The binder, an antibody Fv, covers a surface made of a loop rich in proline and arginine, the helix that follows it, and a neighbouring polar loop. This surface belongs to a nucleotidyltransferase domain-containing protein from Geomonas, of which the sequence shown may be a single domain.

Target: MKTARLSIVLDPEEKELAEQLAAEYSHRTGTEMTLSSFVRHLIRQAALNATGESELNRQRLVLPPIRQKRRPRPRPSEQLAIYREEIKAIALAHHVTNVRIFGSTARGEDTSKSDLDLLVSPIKGETGLMELVKIAARVKKLIKVPVDVVLDTEIPEEHRGRIDKEAIAI

Starting design: VH: QVQLVQSGAEVKKPGASVKVSCKAFGYKYTSPFMHWVRQAPGQGLEWVGWIYPETGDTKYAQKFQGRVTMTRDTSISTAYMELSRLRSDDTAVYYCARDADYDYWHGFGVWGQGTMVTVSS VL: DIQMTQSPSSVSASVGDRVTIACRASQDIEDYLNWYQQRPGKAPQLLIYAADNLESGVPSRFSGSGSGTDFTLTINSLQPEDFATYYCQQWYTIRFTFGGGTKLEIK

Predicted complex (target, then binder):
């Protein structure tokens, strides 16, 4: 049986990348694959894709799914830094004013488990409970963090002093 | 090629201020968080704060609150850290570091070369 | 603030040895922990993120493990370039904190 040798000149960065990819593939599949075997595999997969053979496309360069690292939940402070103006715009579109934050985000103590706590002022005759629900839902969709929206006229008396002291305009 | 290049070493008297710059190359400057980390001689790493370049929003470590100001000029892809009312224990190397730009995890993958700030009488 | 305690503060080892470095958080930080390597006179470099994920280009002899409050960095078969100081860092809270560092010295 005839074999053919192929020599490829790579710059150092290309060679290191190829070795890294081969090692990652070997690790994920539980196989030991040399760089040469990995390149041969890639060529065969590319050839199969070029011929359009659909049965073999399931085996083409579908690297086994890299085990995705867990996607962390973002912290409210980082999302506020990114989306401040959009958050304000959503709130103002729902007939509230004076948009502030309070709670752990205002104190700089927020974690991946924290909610974003918004404090808003109602517009008399315009702001209802449904508006607060819409603000919370739309902001949560934008920032991927749970959101609570509280009217400054509805703060429980036992919390008012603390909230008034820590609230920060956005 | 992503790279952060910082301003040169500074020598200051106690009570003065210092402003260190960090110029970014090779990526869209406005999207990733920029962090500042310091290291006193022979000591460990200490996080100072972050800035989000697009909005200018900042967060500082509690011990620096009131003495540090982080700013940026997006037109020249440059972040700044200003530390006021300097004391001898502010002597350190100050690094800028770019945060991760994806999937909500954090990690400082790109660092500046560091800026030595010496505070002595 | 979350306090990060590293142990040991220094360790002496030989090329080829296996070394384990510990990091303990003062509260549950899930897997929101990174490891950095700092060679003398250089800026730190990210080694491991989210407790056990190797950064691109980091040799496979490095590994991380743990969750909650107790984390370890393991270096299998030490190489001459691995003699450096290693730092853990939590990013569970918005105000990040580093461990005190572990200096790895050649024996």
């Amino acid at each position: 049986m005839k074999t053919a040798r192929l020599s490829i000149v790579l710059d150092p960065e290309e060679k290191e990348l190829a070795e890294q990819l081969a090692a990652e593939y070997s690790h994920r599949t539980g196989t030991e694959m040399t760089l040469s075997s990995f390149v041969r595999h890639l060529i065969r997969q590319a050839a199969l894709n070029a011929t359009g053979e659909s049965e073999l496309n399931r085996q083409r360069l579908v690297l086994p799914p890299i085990r995705q690292k867990r996607r962390p939940r973002p912290r409210p402070s980082e999302q506020l830094a990114i989306y401040r103006e959009e958050i304000k715009a959503i709130a103002l579109a729902h007939h509230v004013t004076n948009v502030r934050i309070f709670g752990s985000t205002a104190r700089g103590e927020d974690t991946s488990k924290s909610d974003l706590d918004l404090l808003v002022s109602p517009i008399k005759g315009e702001t209802g409970l449904m508006e607060l629900v819409k603000i919370a839902a739309r902001v949560k969709k934008l920032i991927k963090v749970p959101v609570d929206v509280v009217l400054d006229t509805e703060i429980p008396e036992e919390h008012r002093g603390r909230i008034d002291k820590e609230a920060i305009a956005i | 090629q992503v790279q952060l290049v910082q301003s040169g070493a500074e020598v200051k008297k106690p009570g003065a201020s210092v402003k260190v710059s960090c110029k970014a190359f090779g990526y869209k400057y406005t999207s990733p968080f920029m962090h500042w980390v310091r290291q006193a001689p022979g000591q460990g790493l200490e996080w100072v704060g972050w800035i989000y370049p697009e909005t200018g929003d900042t967060k500082y470590a509690q011990k620096f609150q009131g003495r540090v100001t982080m700013t940026r000029d997006t037109s020249i892809s440059t972040a700044y850290m200003e530390l006021s009312r300097l004391r001898s224990d502010d002597t350190a190397v100050y690094y800028c570091a770019r945060d991760a730009d994806y999937d909500y995890w954090h990690g400082f993958g790109v660092w500046g070369q560091g800026t030595m700030v010496t505070v002595s009488s | 603030d979350i306090q990060m305690t590293q142990s040991p503060s220094s360790v002496s080892a030989s090329v080829g040895d296996r070394v384990t470095i510990a990091c303990r958080a003062s509260q549950d930080i899930e897997d929101y922990l990174n490891w950095y390597q700092q060679r003398p006179g250089k800026a730190p470099q990210l080694l491991i993120y989210a407790a056990d994920n190797l950064e691109s280009g980091v040799p496979s002899r490095f590994s991380g493990s743990g969750s909650g409050t107790d984390f370890t960095l393991t270096i299998n078969s030490l190489q001459p370039e691995d003699f450096a100081t290693y730092y853990c860092q939590q990013w569970y809270t918005i105000r990040f904190t580093f461990g005190g560092g572990t200096k790895l010295e050649i024996k």

Residues are numbered sequentially along each chain, not by an antibody scheme. Every structure here, and every gain, loss or tie, is computed rather than measured.

## Mutant 1: heavy H106N

Heavy His106, in CDR-H3, hydrogen-bonds to target Arg75 and Glu78. With asparagine in its place, the mutant comes out far behind the starting design in the prediction. No reliable binding pose emerges. Asparagine can also form hydrogen bonds, but it is probably too short to link these partners as the ring does.

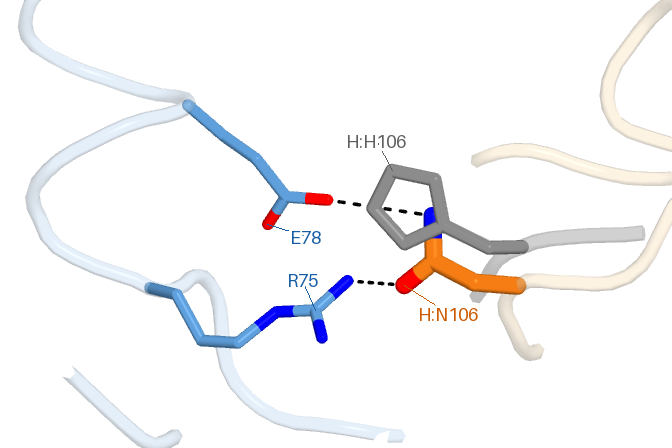
Heavy H106N beside target Arg75 and Glu78, with the old side chain gray, the new one orange and target residues blue. Here and below, any dashes link polar atoms that lie close in one sampled model; the discussion ignores those that don't recur across predictions.

## Mutant 2: light D31L

Leucine replaces light Asp31, a CDR-L1 residue that forms a salt bridge with target Arg70. The prediction puts the mutant about level with the starting design, which is retained. Leucine finds no lasting contact, so the bridge seems dispensable, perhaps because light Glu30 also pairs with Arg70 in the starting design.

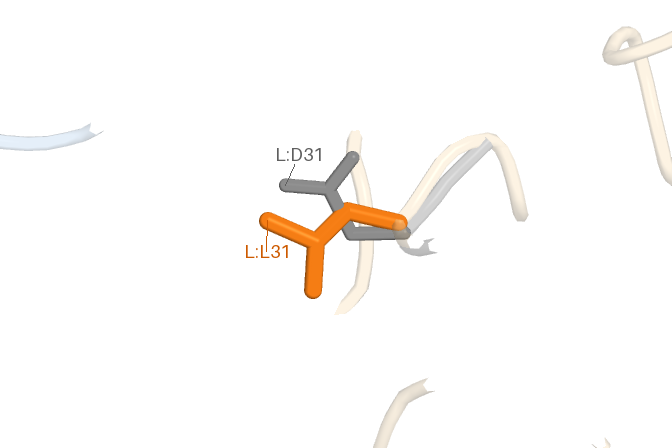
Light D31L, with the old binder laid onto the new pose and no target residue near enough to draw.

## Mutant 3: heavy W50Y

Heavy Trp50 in CDR-H2 rests against Ala81 of the target helix. The tyrosine mutant comes out ahead and becomes the best design so far. Tyr50 only grazes target Ser77 and Glu78, while light Tyr92 gains a backbone-to-backbone hydrogen bond with target Ser112. The smaller ring may help by letting the whole Fv settle differently.

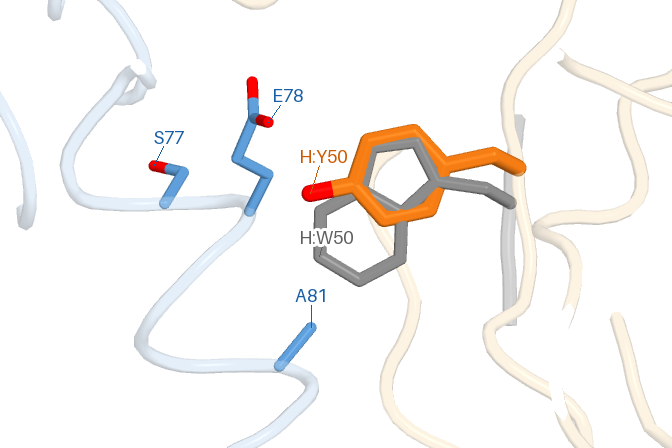
Heavy W50Y with target Ser77, Glu78 and Ala81.

## Mutant 4: heavy T55M + heavy H106S + light Y32S

Heavy Thr55 hydrogen-bonds to the backbone of target Ala81, and heavy His106 to target Arg75 and Glu78. Light Tyr32 lies against target Pro72 and Ser112 and bonds to the Arg73 backbone. Changing all three leaves the mutant far behind the best design so far, without a dependable pose. Losing histidine could suffice, as H106N suggests, but the effects cannot be separated.

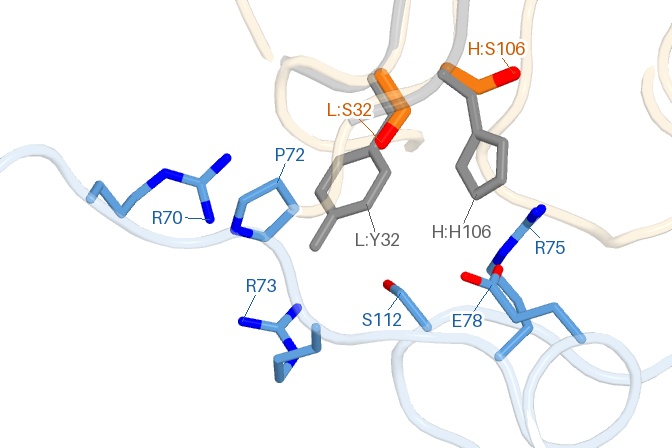
Light Y32S and heavy H106S laid onto the earlier pose, near target Pro72, Arg73, Arg75, Glu78 and Ser112.

## Mutant 5: heavy Y50F + heavy Y104V + light T93Q

Heavy Tyr50 brushes target Ser77 and Glu78, heavy Tyr104 covers target Arg71, Pro72 and Pro74, and the backbone of light Thr93 hydrogen-bonds to target Arg75. In the prediction this combination falls far behind, and its placement on the target is uncertain. Aromatic rings stack well on prolines, which makes the loss of Tyr104 a plausible but unproven cause.

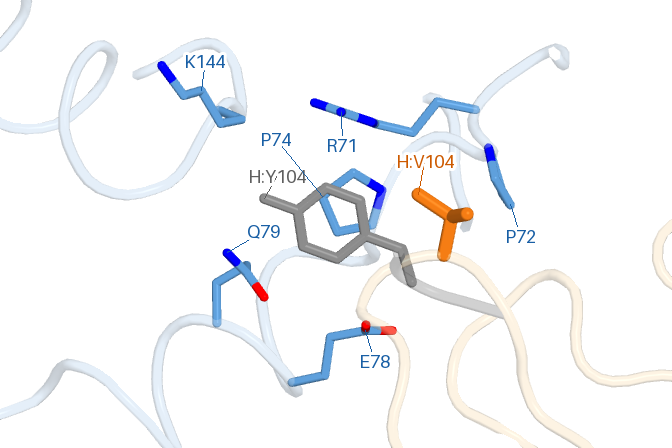
Heavy Y104V laid onto the earlier pose, near target Arg71, Pro72 and Pro74.

## Mutant 6: heavy D57F + heavy K59T + heavy H106D

Heavy Asp57 touches target Ala81 and forms a salt bridge with Arg84. Heavy Lys59 skims target Ser77, Thr105 and Gly108, while heavy His106 holds target Arg75 and Glu78. The mutant comes out far behind, with no trustworthy pose. Removing the bridge and placing an acid near Glu78 could each contribute.

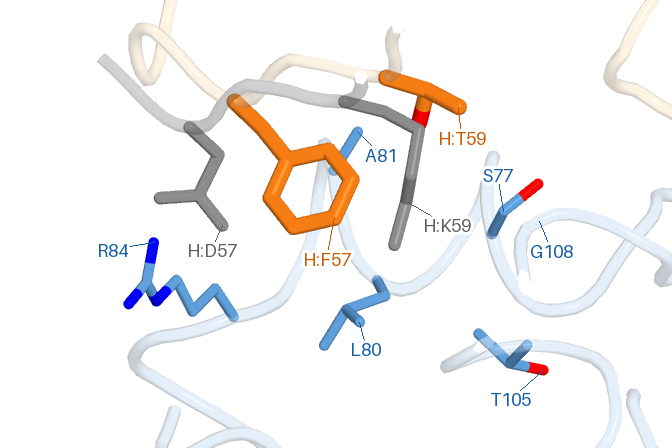
Heavy D57F and K59T with target Ser77, Ala81, Arg84, Thr105 and Gly108.

## Mutant 7: light R95K

Light Arg95 in CDR-L3 hydrogen-bonds to the backbone of target Arg107 and Gly108 and leans on the glycine. Lysine here puts the mutant behind the best design so far. It still touches Gly108, but the hydrogen bonds disappear and the pose moves. Positive charge alone appears insufficient, probably because arginine's broad guanidinium group can reach neighbouring carbonyls together.

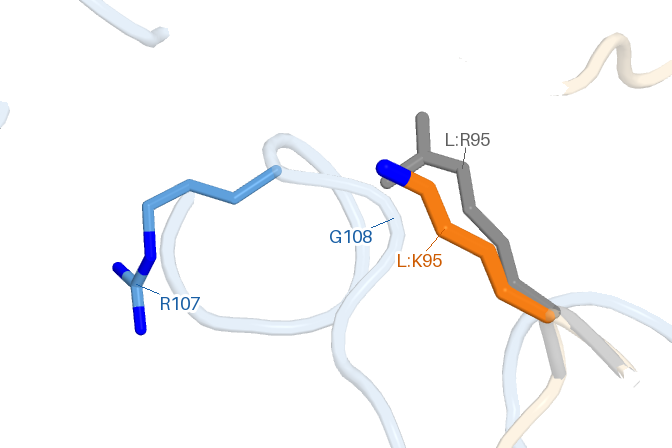
Light R95K with target Arg107 and Gly108.

## Mutant 8: heavy Y52I + heavy K59H + heavy Y104D

Heavy Tyr52 sits on target Ala81 and Ile82, heavy Lys59 makes only glancing contact, and heavy Tyr104 lies over target Arg71, Pro72 and Pro74. The prediction places this mutant far behind and yields no convincing complex. Stripping aromatic rings from both the helix and the proline-rich loop is a likely reason, though no edit is isolated.

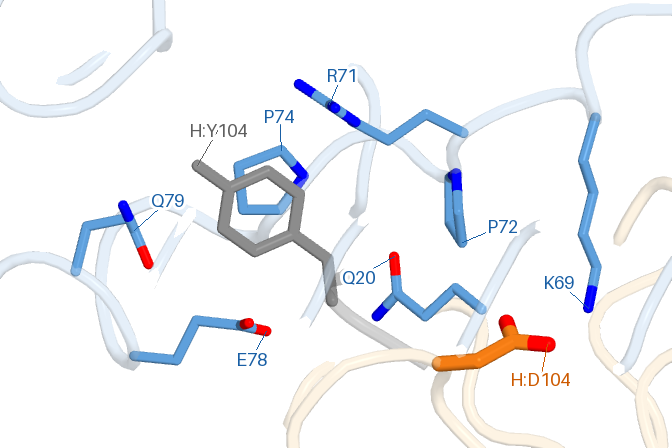
Heavy Y104D laid onto the earlier pose, near target Arg71, Pro72, Pro74 and Glu78.

## Mutant 9: heavy D57W

Tryptophan replaces heavy Asp57, the CDR-H2 partner of target Ala81 and Arg84. The mutant comes out far behind, and no pose can be assigned with confidence. The lost charge pairing may be responsible, although the bulk of tryptophan could also matter.

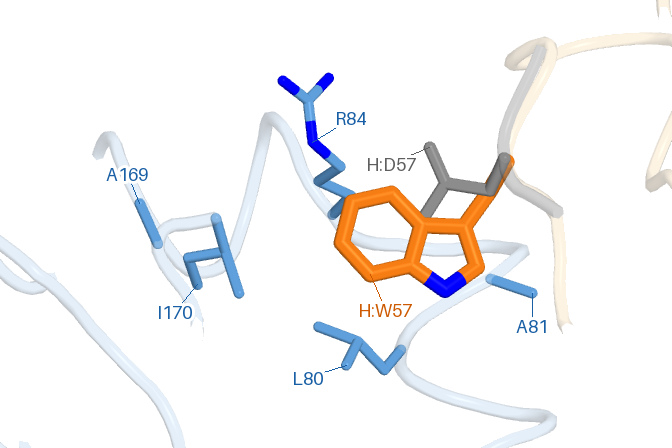
Heavy D57W with target Leu80, Ala81 and Arg84.

## Mutant 10: light Y92S

Light Tyr92 lies along target Thr111 and Ser112, bonding backbone to backbone with the latter. Shortened to serine, it leaves the mutant far behind in the prediction. Ser92 makes only faint contacts and the pose shifts; a new salt bridge from light Asp52 to target Lys69 does not compensate. The ring probably braces CDR-L3 so that the backbone bond can form.

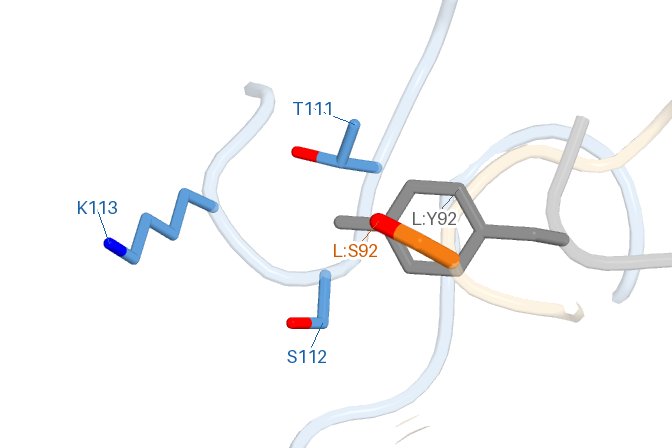
Light Y92S with target Thr111, Ser112 and Lys113.

## Mutant 11: light W91Y + light I94V + light F96S

Light Trp91 rests on target Pro72 and bonds through its backbone to Arg75. Light Ile94 contacts target Arg75, Ser77, Glu78, Gly108 and Asp110, and light Phe96 just reaches Arg75. Together the edits come out far behind. Tyr91 and Val94 keep their backbone bonds, but Tyr91 leaves Pro72 and Val94 covers less of the target.

In the shifted pose, light Tyr32 loses its hold on target Arg73 and Ser112, and light Tyr92 its bond to Ser112. New links to target Lys69 and Thr105 do not make up the difference. The smaller side chains may collectively unseat the light chain.

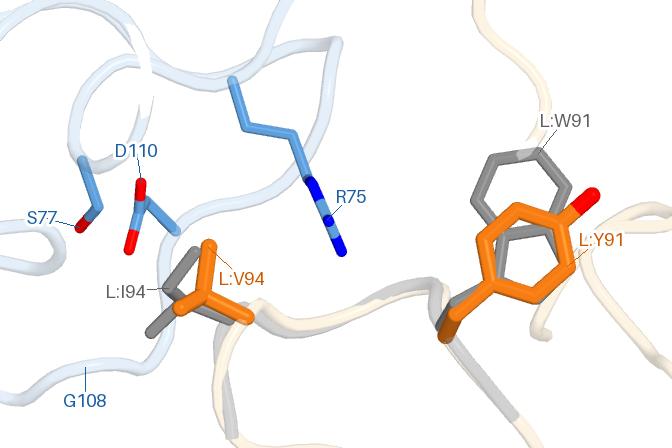
Light I94V and W91Y, with the old binder laid onto the new pose, near target Arg75, Ser77, Gly108 and Asp110.

## Mutant 12: heavy D57I

Heavy Asp57, against target Ala81 and paired with Arg84, now becomes isoleucine. This mutant lands far behind the best design so far and has no credible pose. Since a modest hydrophobic residue fares like tryptophan, the missing carboxylate is a likelier explanation than size alone.

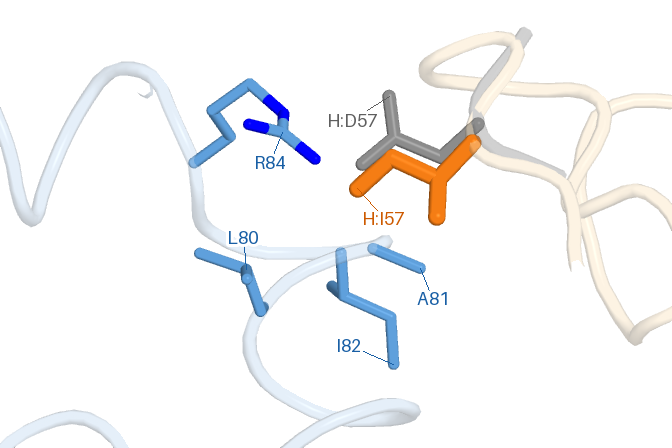
Heavy D57I laid onto the earlier pose, near target Leu80, Ala81, Ile82 and Arg84.

## Mutant 13: heavy W105Y

Heavy Trp105 in CDR-H3 lies against target Pro72. Tyrosine comes out ahead in the prediction, so W105Y joins W50Y in the best design so far. The new ring touches the same proline, and the contacts do not explain the gain.

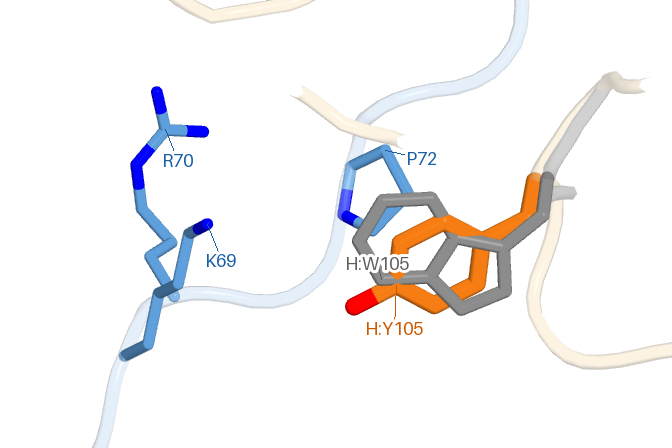
Heavy W105Y with target Lys69, Arg70 and Pro72.

## Mutant 14: heavy D103E + light T93S + light I94S

Heavy Asp103 forms a salt bridge with target Arg71, and the backbone of light Thr93 bonds to target Arg75. Light Ile94 lies between the target's helix and polar loop, sharing a backbone bond with Asp110. The mutant comes out ahead, and all three edits are kept.

Glu103 touches Arg71 without the bridge, and Ser93 loses the bond to Arg75. Ser94, however, keeps its backbone bond and adds hydrogen bonds to the backbone and side chain of Asp110. Heavy Lys59 now pairs with Asp110 and bonds to the backbone of target Gly108, while heavy Tyr50 settles on target Glu78. This polar network plausibly drives the gain, though no single edit can be credited.

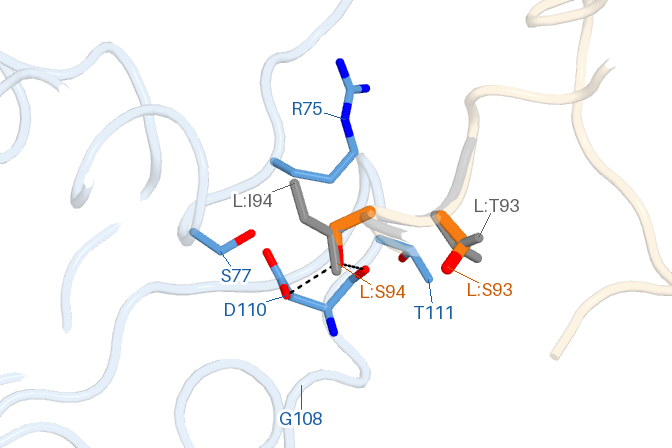
Light I94S and T93S, with the old binder laid onto the new pose, near target Arg75, Gly108, Asp110 and Thr111.

## What the target wants

The best design overall carries heavy W50Y + D103E + W105Y and light T93S + I94S. It comes out far ahead of the start, with a confidently predicted interface.

Final design: VH: QVQLVQSGAEVKKPGASVKVSCKAFGYKYTSPFMHWVRQAPGQGLEWVGYIYPETGDTKYAQKFQGRVTMTRDTSISTAYMELSRLRSDDTAVYYCARDADYEYYHGFGVWGQGTMVTVSS VL: DIQMTQSPSSVSASVGDRVTIACRASQDIEDYLNWYQQRPGKAPQLLIYAADNLESGVPSRFSGSGSGTDFTLTINSLQPEDFATYYCQQWYSSRFTFGGGTKLEIK

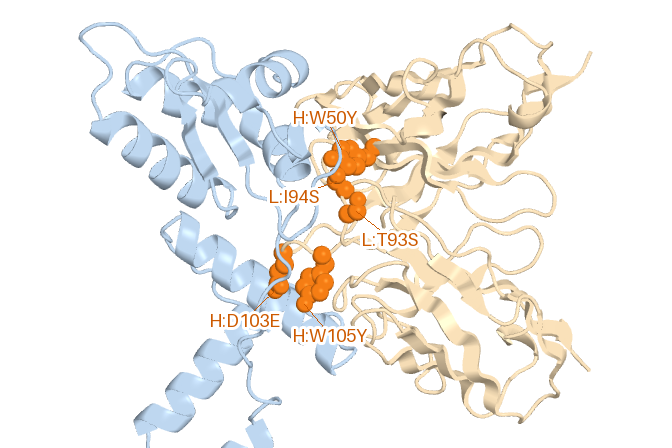
The whole final complex, with the target pale blue, the binder pale orange and side chains that differ from the start as orange spheres.

Around the target helix, the predictions favor histidine at heavy 106 for target Arg75 and Glu78, aspartate at heavy 57 for target Arg84, and tyrosine over tryptophan at heavy 50. The proline-rich loop is met by aromatic rings, with tyrosine preferred to tryptophan at heavy 105. Heavy Tyr104, light Tyr32 and light Trp91 also look worth keeping there, as does heavy Tyr52 on the helix, though each is changed only in combination.

At the polar loop, the predictions favor tyrosine at light 92 and arginine at light 95. Serine at light 94, within its set of edits, joins heavy Lys59 in engaging target Asp110.

The predictions argue against hydrophobic residues at heavy 57, shorter polar residues at heavy 106, a small side chain at light 92 and lysine at light 95. Salt bridges need judging individually: the one to target Arg84 appears central, whereas those from light 31 and heavy 103 appear expendable.